Designing a minibinder for ribosomal protein uL23

The target, large ribosomal subunit protein uL23 of Azotobacter vinelandii: MNQERVFKVLLGPHISEKATVLAESKKQFVFKVATDATKLEIKKAVEALFDVKVANVTTLNVQGKTKRTVRGLGKRNDWKKAYVALQPGQDLDFASSAE

The starting binder, 86 residues long: SDDDAFLAHYSPGQRRKLRKLLRFVYRFLIRRHRRRGLMSRRDLRKPRRYGRRIRRMPNLYLMFLMALRQGNAKGVKMILDYVENQ

Predicted complex (target, then binder):
Amino acid sequence: MNQERVFKVLLGPHISEKATVLAESKKQFVFKVATDATKLEIKKAVEALFDVKVANVTTLNVQGKTKRTVRGLGKRNDWKKAYVALQPGQDLDFASSAE
Amino acid sequence: SDDDAFLAHYSPGQRRKLRKLLRFVYRFLIRRHRRRGLMSRRDLRKPRRYGRRIRRMPNLYLMFLMALRQGNAKGVKMILDYVENQ
Repeated sequence: MNQERVFKVLLGPHISEKATVLAESKKQFVFKVATDATKLEIKKAVEALFDVKVANVTTLNVQGKTKRTVRGLGKRNDWKKAYVALQPGQDLDFASSAE
Repeated sequence: SDDDAFLAHYSPGQRRKLRKLLRFVYRFLIRRHRRRGLMSRRDLRKPRRYGRRIRRMPNLYLMFLMALRQGNAKGVKMILDYVENQ
């Protein structure tokens, strides 16, 4: 997978209270990803960027909200949430304080 | 302070941890690049410039912090190269 595609697939970590609990309790890390990204692309992108081994990827499509504009209906972009589980002995939890 | 807009969407506990990581990132990035001979004193301005640029891209900044905490020089370089080309 080329490097530019990695950053088109991985849009960033999804930060929420639920995502923080998942990272601490189940070592599942939540990412916002492109809607056209496959589980294999997400797996390869995370492994390439963070030099880890991914055990499982689960995705959930999130529908963008419809909004009314002056000229008619507008809509926000749909997006995809990825739950990424690592192989045993791997970790990505930056939320833990080491200092 | 400088990071307040970036941190607006995080809980108070998360904001405190992220502020610690921001200070760590500046020190770690500067030390790591200096030790590897990648930077002179003149070049120290570039890591600050990248730091400010990355902080304006909150999603990418969090991934950068993750790679940096790992000690993952490849991941850090990938992110810095991507930021440079945007």

The site is largely hydrophobic. The binder's fifth helix lies against the target's Leu11 to Pro13 strand, Phe50 and Phe94, while its sixth helix covers the target's Phe7 and Leu49. All structures and binding effects here are computed, not measured, and may be mistaken.

Each mutant is made from the working design, the best so far, which is initially the starting binder. Residues belong to the binder unless assigned to the target.

The first mutant has valine in place of Lys17, tryptophan in place of His33 and aspartate in place of Asn59. Lys17 grazes the target's Ser96 and Ser97, His33 makes no lasting contact, and Asn59 hydrogen-bonds to the target's Leu11 backbone. Predicted affinity stays about level, and the edits are not kept. The mutant cannot be placed reliably on the target, but aspartate may be tolerated because it matches asparagine in size.

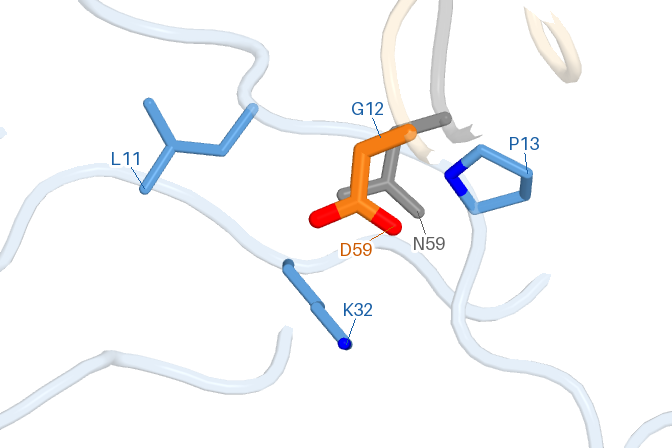
Aspartate in place of Asn59, with the old side chain gray, the new one orange, and the target's Leu11, Gly12 and Pro13 blue. Here and below, any dashes link polar atoms that lie close in one sampled model; the description keeps to bonds found in a majority of the models.

Next come threonine in place of Arg69, leucine in place of Gln70 and isoleucine in place of Gly75. The old residues respectively rest on the target's Phe94, hydrogen-bond to its Phe50 backbone and brush its Leu49. This mutant is predicted to bind more weakly than the working design. Its placement is uncertain, though leucine's inability to form a side-chain hydrogen bond may contribute.

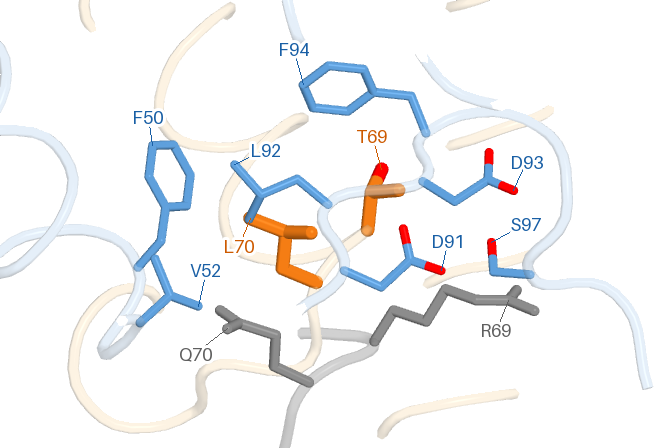
Leucine in place of Gln70 and threonine in place of Arg69, with the target's Phe50, Asp93 and Phe94.

Consider phenylalanine in place of Leu62, with leucine in place of both Asp81 and Tyr82. Leu62 meets the target's Pro13, Asp81 skims its Gln3, and Tyr82 lies against its Phe7. Binding is expected to be looser. No dependable structure emerges; crowding at position 62 and loss of aromatic packing at 82 are both plausible causes.

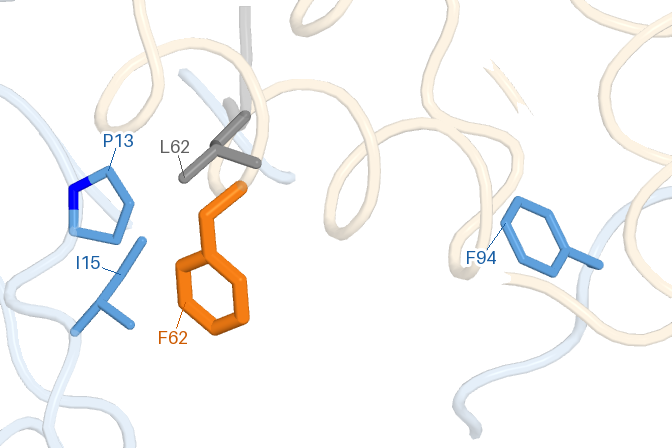
Phenylalanine in place of Leu62, with the target's Pro13, Ile15 and Phe94.

A single edit puts tryptophan in place of Ile79, a sixth-helix residue touching the target's Phe7 and Leu49. Computed affinity trails that of the working design. The new contacts are unresolved, but the bulky indole probably fits poorly in a space that suits isoleucine.

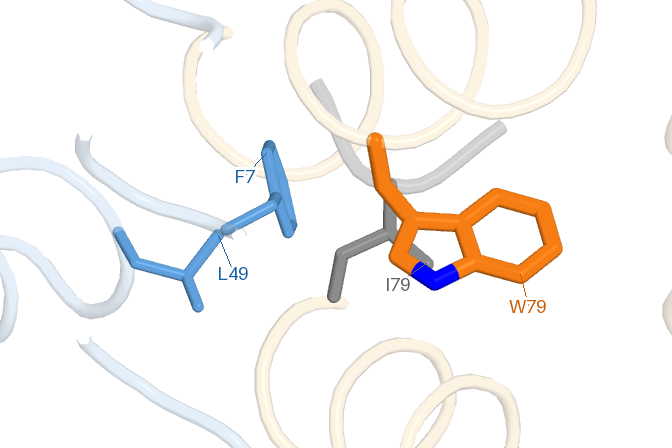
Tryptophan in place of Ile79, with the target's Phe7 and Leu49.

Now take methionine in place of Gln14, tyrosine in place of Leu60 and phenylalanine in place of Leu62. Gln14 has no regular partner, while the leucines contact the target's Phe7 and Pro13 respectively. Predicted affinity falls, and the binding geometry is unclear. Both mutants with Phe62 fare worse, which casts suspicion on that ring without isolating it.

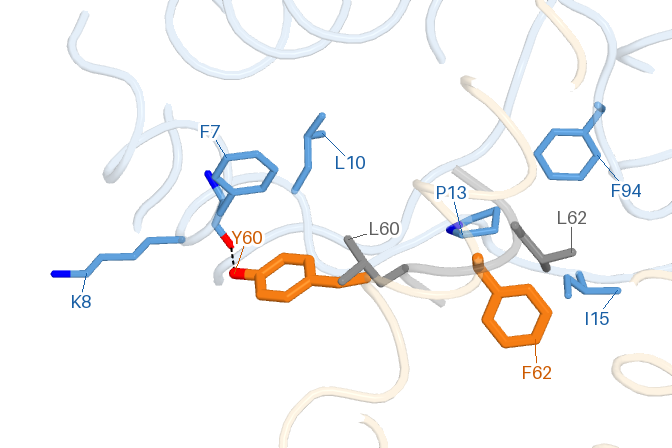
Phenylalanine in place of Leu62 and tyrosine in place of Leu60, with the target's Phe7, Pro13 and Ile15.

Another mutant carries phenylalanine in place of Lys17, isoleucine in place of Leu38 and phenylalanine in place of Tyr61. Only Lys17, in the second helix, reaches the target, and only marginally. This binder is modelled to bind about as strongly as the working design, which stands. No trustworthy placement is found, but two of the edits are conservative and may simply change little.

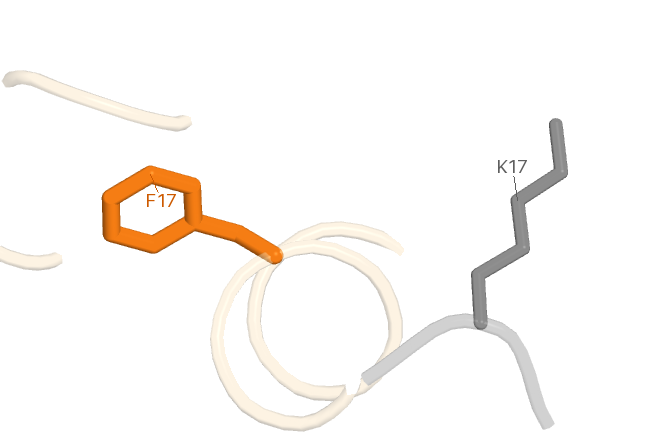
Phenylalanine in place of Lys17, with the old binder laid onto the new pose.

Leucine in place of Lys17 is then tried alone, at the same glancing contact with the target's Ser96 and Ser97. The prediction is that binding is probably looser. The complex is too uncertain to explain this, and hydrophobicity alone is a doubtful reason, since mutants with valine or phenylalanine here hold level.

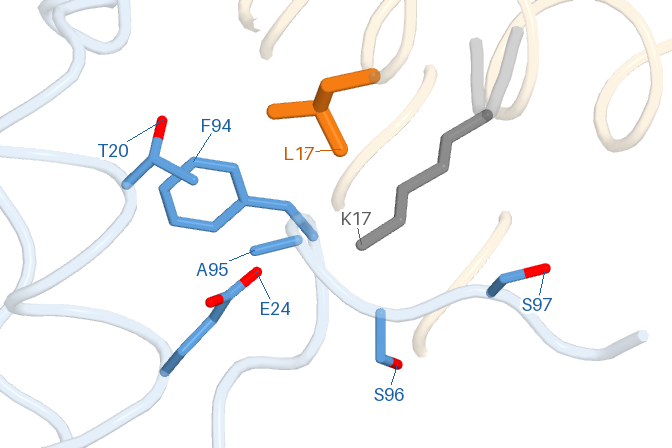
Leucine in place of Lys17, with the target's Thr20, Ser96 and Ser97.

The next edits are tyrosine in place of Leu18, glutamine in place of Asn59 and threonine in place of Lys74. Leu18 lacks a stable contact, Asn59 bonds to the target's Leu11 backbone, and Lys74 just reaches its Ala48. Predicted affinity is below that of the working design. No firm pose results, but glutamine's extra methylene could push the amide out of hydrogen-bonding position.

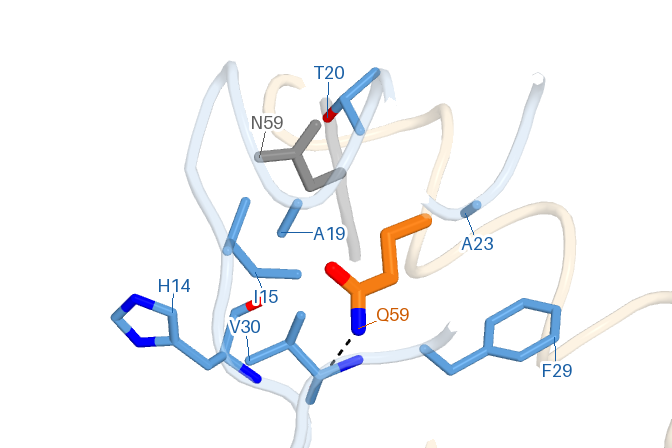
Glutamine in place of Asn59, with the old binder overlaid and the target's His14, Ile15 and Phe29.

Now alanine goes in place of Gly13, asparagine in place of Ala67 and valine in place of Ala73. Of these, only Ala67 in the fifth helix touches the target, lightly, at Phe50. Predicted affinity rises, and this mutant becomes the working design. Asn67 packs against the target's Phe50, while Ala13 and Val73 make no consistent contact. The binder shifts: Gln70 leaves the target's Phe50 for its Asp91 backbone and Leu92, and Met66 loses the target's Phe31. Fuller packing at position 67 may help, although no edit is tested alone.

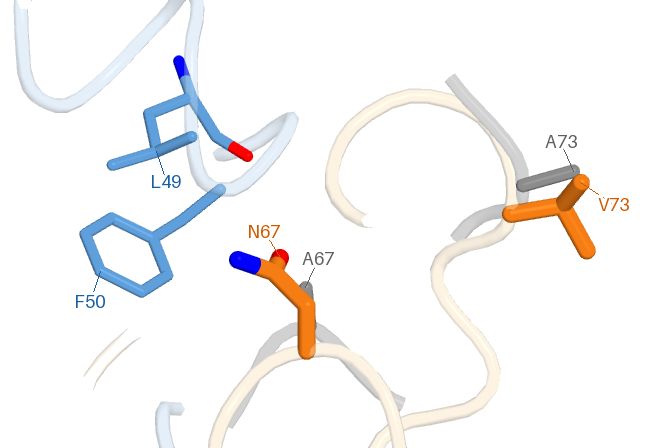
Asparagine in place of Ala67 and valine in place of Ala73, with the target's Leu49 and Phe50.

On this background come isoleucine in place of Leu65 and tyrosine in place of both Met66 and Met78. Leu65 is outside the interface, Met66 touches the target's Pro13, Phe50 and Phe94, and Met78 its Gln3, Val6, Phe7, Ala48 and Leu49. The mutant is predicted to bind far more weakly. Its contacts cannot be assigned, but flexible methionines may follow uneven surfaces that rigid rings cannot.

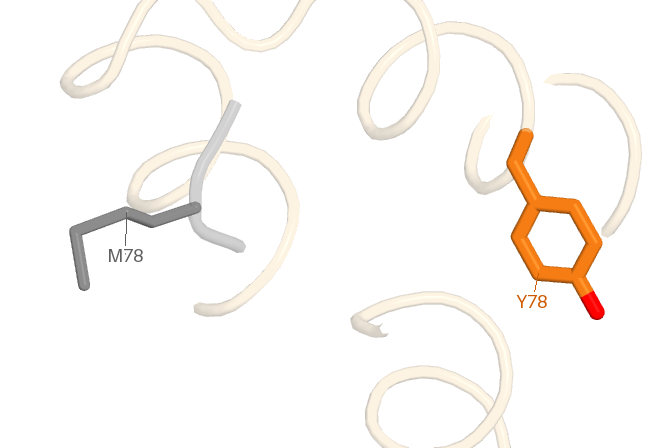
Tyrosine in place of Met78, with the old binder overlaid on the new pose.

Three loop edits follow: aspartate in place of Val25, glutamate in place of Leu38 and aspartate in place of Met57. None of the old residues holds a contact with the target. Binding is expected to be far tighter, and all three edits join the working design. The new carboxylates have no steady partners either, but the binder shifts and Leu18 meets the target's Ile15. Contacts hardly explain so large a gain. Perhaps trading hydrophobic groups for acidic ones steadies this arginine-rich binder in a favorable shape.

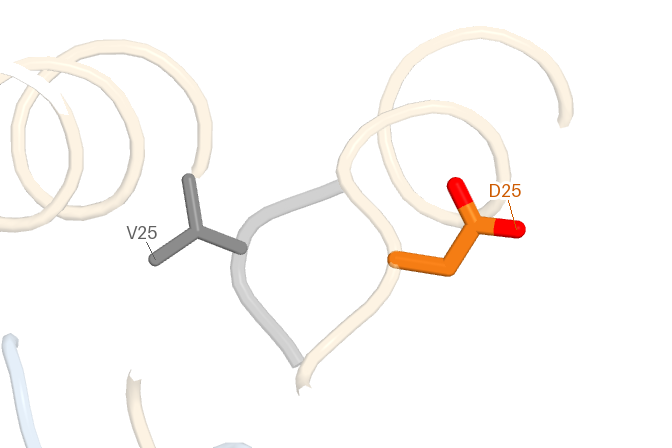
Aspartate in place of Val25, with the old binder overlaid on the new pose.

Lysine in place of Arg16 alters a second-helix position with no persistent target contact. Computed affinity roughly equals that of the working design, so arginine stays. Lys16 is also unengaged and keeps the charge, which may explain the tie. Changes elsewhere, including a salt bridge from Lys17 to the target's Glu17, bring no net benefit.

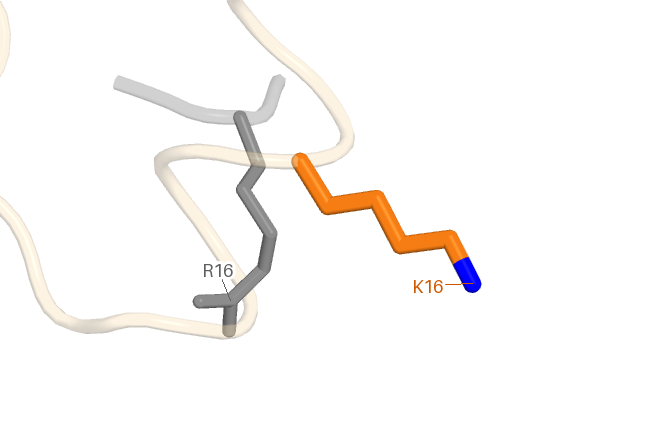
Lysine in place of Arg16, with no target residue near enough to draw.

The next mutant combines tyrosine in place of Phe6, lysine in place of Arg69 and tryptophan in place of Ile79. Phe6 grazes the target's Leu11, Arg69 now forms a salt bridge with its Asp93, and Ile79 sits against its Phe7 and Leu49. Predicted affinity falls sharply, with no reliable structure. Trp79 is a likely contributor, since it is also unfavorable alone.

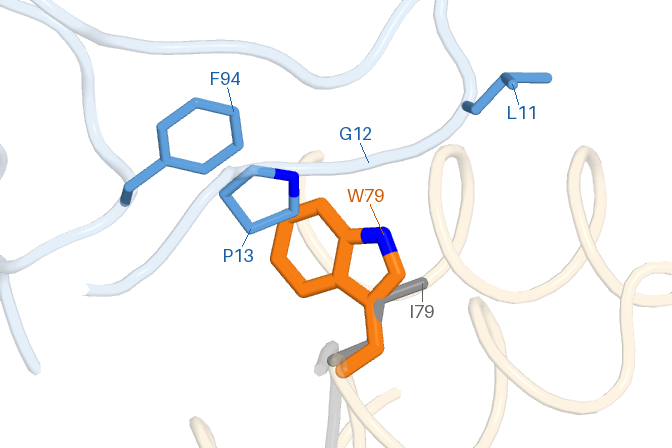
Tryptophan in place of Ile79, with the old binder overlaid and the target's Leu11, Pro13 and Phe94.

Along the fifth helix, take methionine in place of Asn59, valine in place of Met63 and serine in place of Met66. Here Asn59 bonds to the target's backbone at Leu10 and Gly12, Met63 contacts its Phe7, Leu10, Leu49 and Phe50, and Met66 its Phe50 and Phe94. This binder is computed to bind much more weakly. Its position is unsettled, but removing the amide and shortening both methionines probably costs hydrogen bonds and hydrophobic burial.

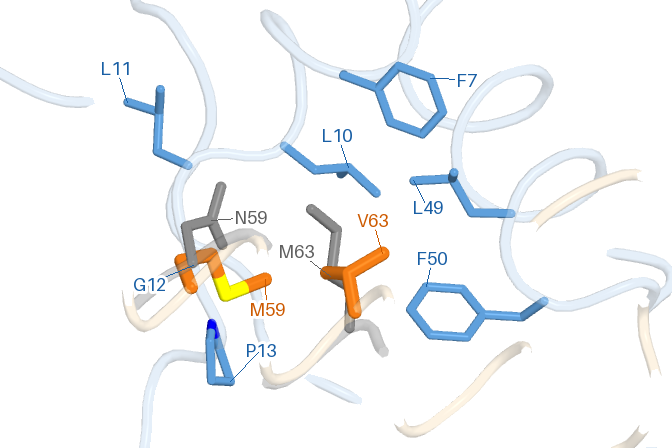
Methionine in place of Asn59 and valine in place of Met63, with the target's Phe7, Leu10, Gly12 and Phe50.

Arginine in place of His9 changes a first-helix residue whose backbone hydrogen-bonds to the target's Lys32. Expected binding is on par with the working design, and the edit is dropped. Arg9 brings a positive charge near that lysine. New contacts elsewhere, such as a hydrogen bond from Tyr10 to the target's Ile15 backbone, may offset the repulsion.

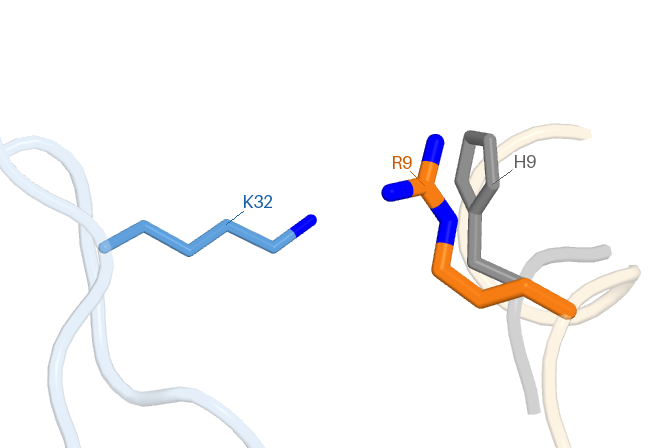
Arginine in place of His9, with the old binder overlaid and the target's Lys32.

Histidine in place of Arg69 replaces the salt-bridge partner of the target's Asp93. Predicted affinity exceeds that of the working design, and the edit is carried forward. His69 still packs against that aspartate, without the salt bridge, while Lys17 pairs with the target's Glu17 and Leu21 reaches its Phe94. The compact ring may let the second helix settle closer, outweighing the lost ion pair.

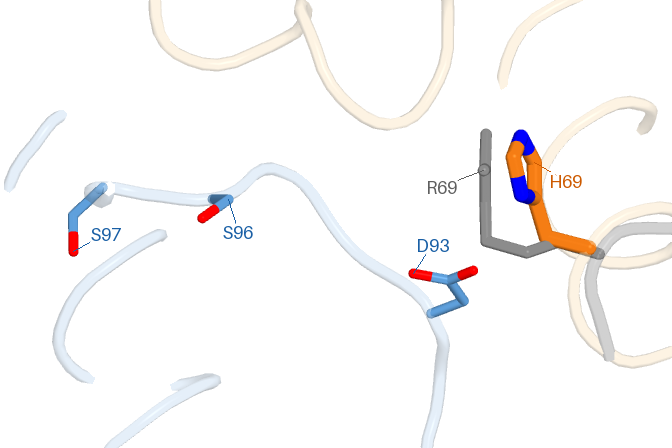
Histidine in place of Arg69, with the target's Asp93, Ser96 and Ser97.

Lysine in place of Leu21 edits a second-helix residue lying against the target's Asp93 and Phe94. Modelled affinity falls. Lys21 still touches the target's Phe94 and bonds to its backbone, but despite some gains elsewhere, Gln14 loses the target's Ile15 and Lys17 stops packing against its Glu17. A charge beside the aromatic ring may seat this helix less well.

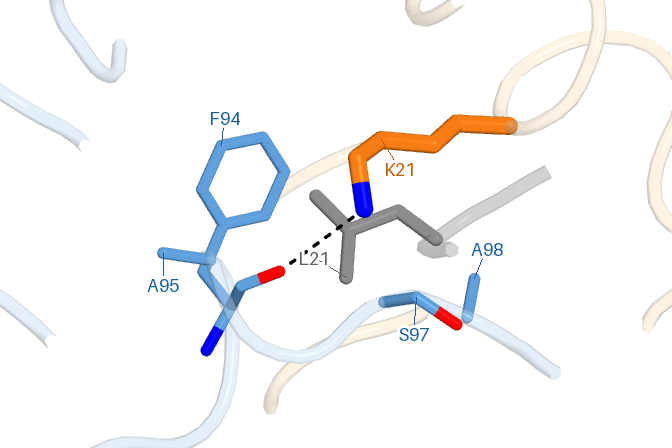
Lysine in place of Leu21, with the old binder overlaid and the target's Phe94 and Ala95.

Isoleucine in place of Tyr82 changes a sixth-helix partner of the target's Phe7. The mutant is predicted to bind far more weakly and has no well-defined pose. The earlier mutant with leucine here also loses ground, suggesting that a branched aliphatic group cannot replace the broad aromatic face.

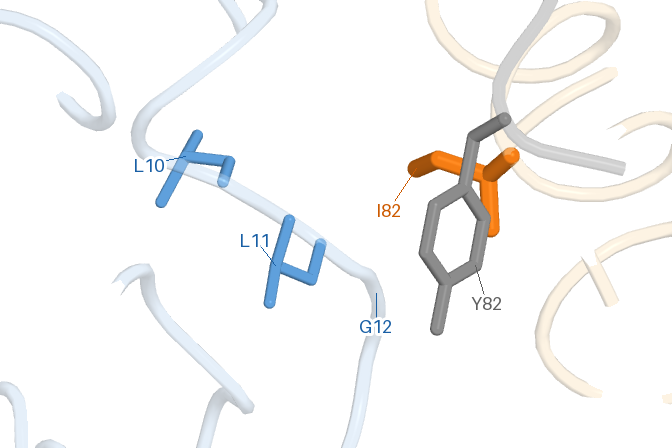
Isoleucine in place of Tyr82, with the old binder overlaid and the target's Leu10, Leu11 and Gly12.

The best design overall carries Ala13, Asp25, Glu38, Asp57, Asn67, His69 and Val73. It is predicted to bind far better than the starting binder, with moderate confidence in the modelled interface.

Its sequence is: SDDDAFLAHYSPAQRRKLRKLLRFDYRFLIRRHRRRGEMSRRDLRKPRRYGRRIRRDPNLYLMFLMNLHQGNVKGVKMILDYVENQ

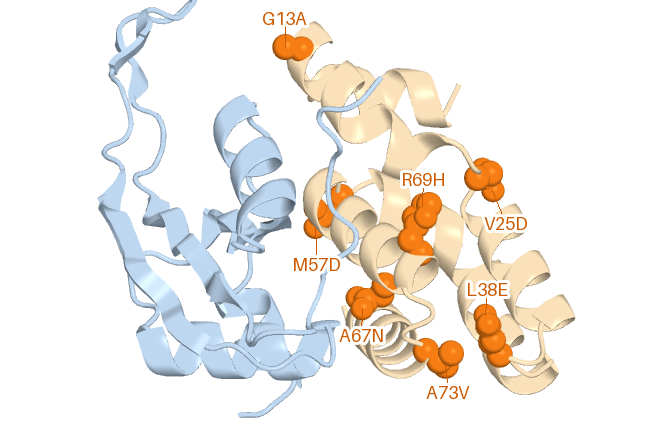
The whole final complex, with the target pale blue, the binder pale orange and side chains that differ from the start as orange spheres.

For this target, the predictions favor a hydrophobic center on the fifth and sixth helices. Leu60, Leu62 and Ile79 supply medium-sized aliphatic groups, and Met63, Met66 and Met78 flexible ones, together covering the target's Phe7, Pro13, Leu49, Phe50 and Phe94. Tyr82 adds an aromatic partner for the target's Phe7. Within this center, only positions 79 and 82 are tested singly.

Around it, they favor amides at 59, 70 and 72 that bond to the target's backbone, Asn67 against its Phe50, and histidine over arginine at 69. The second helix contributes Gln14 and Leu18 at the target's Ile15, Leu21 at its Phe94, and Lys17 and Lys20 paired with its Glu17 and Asp93. Acidic loop residues at 25, 38 and 57 are favored as a set. The predictions argue against tryptophan at 79, isoleucine at 82 and lysine at 21 and, less directly, against lengthening Asn59, shortening the central methionines, or putting rings in place of the central leucines and methionines.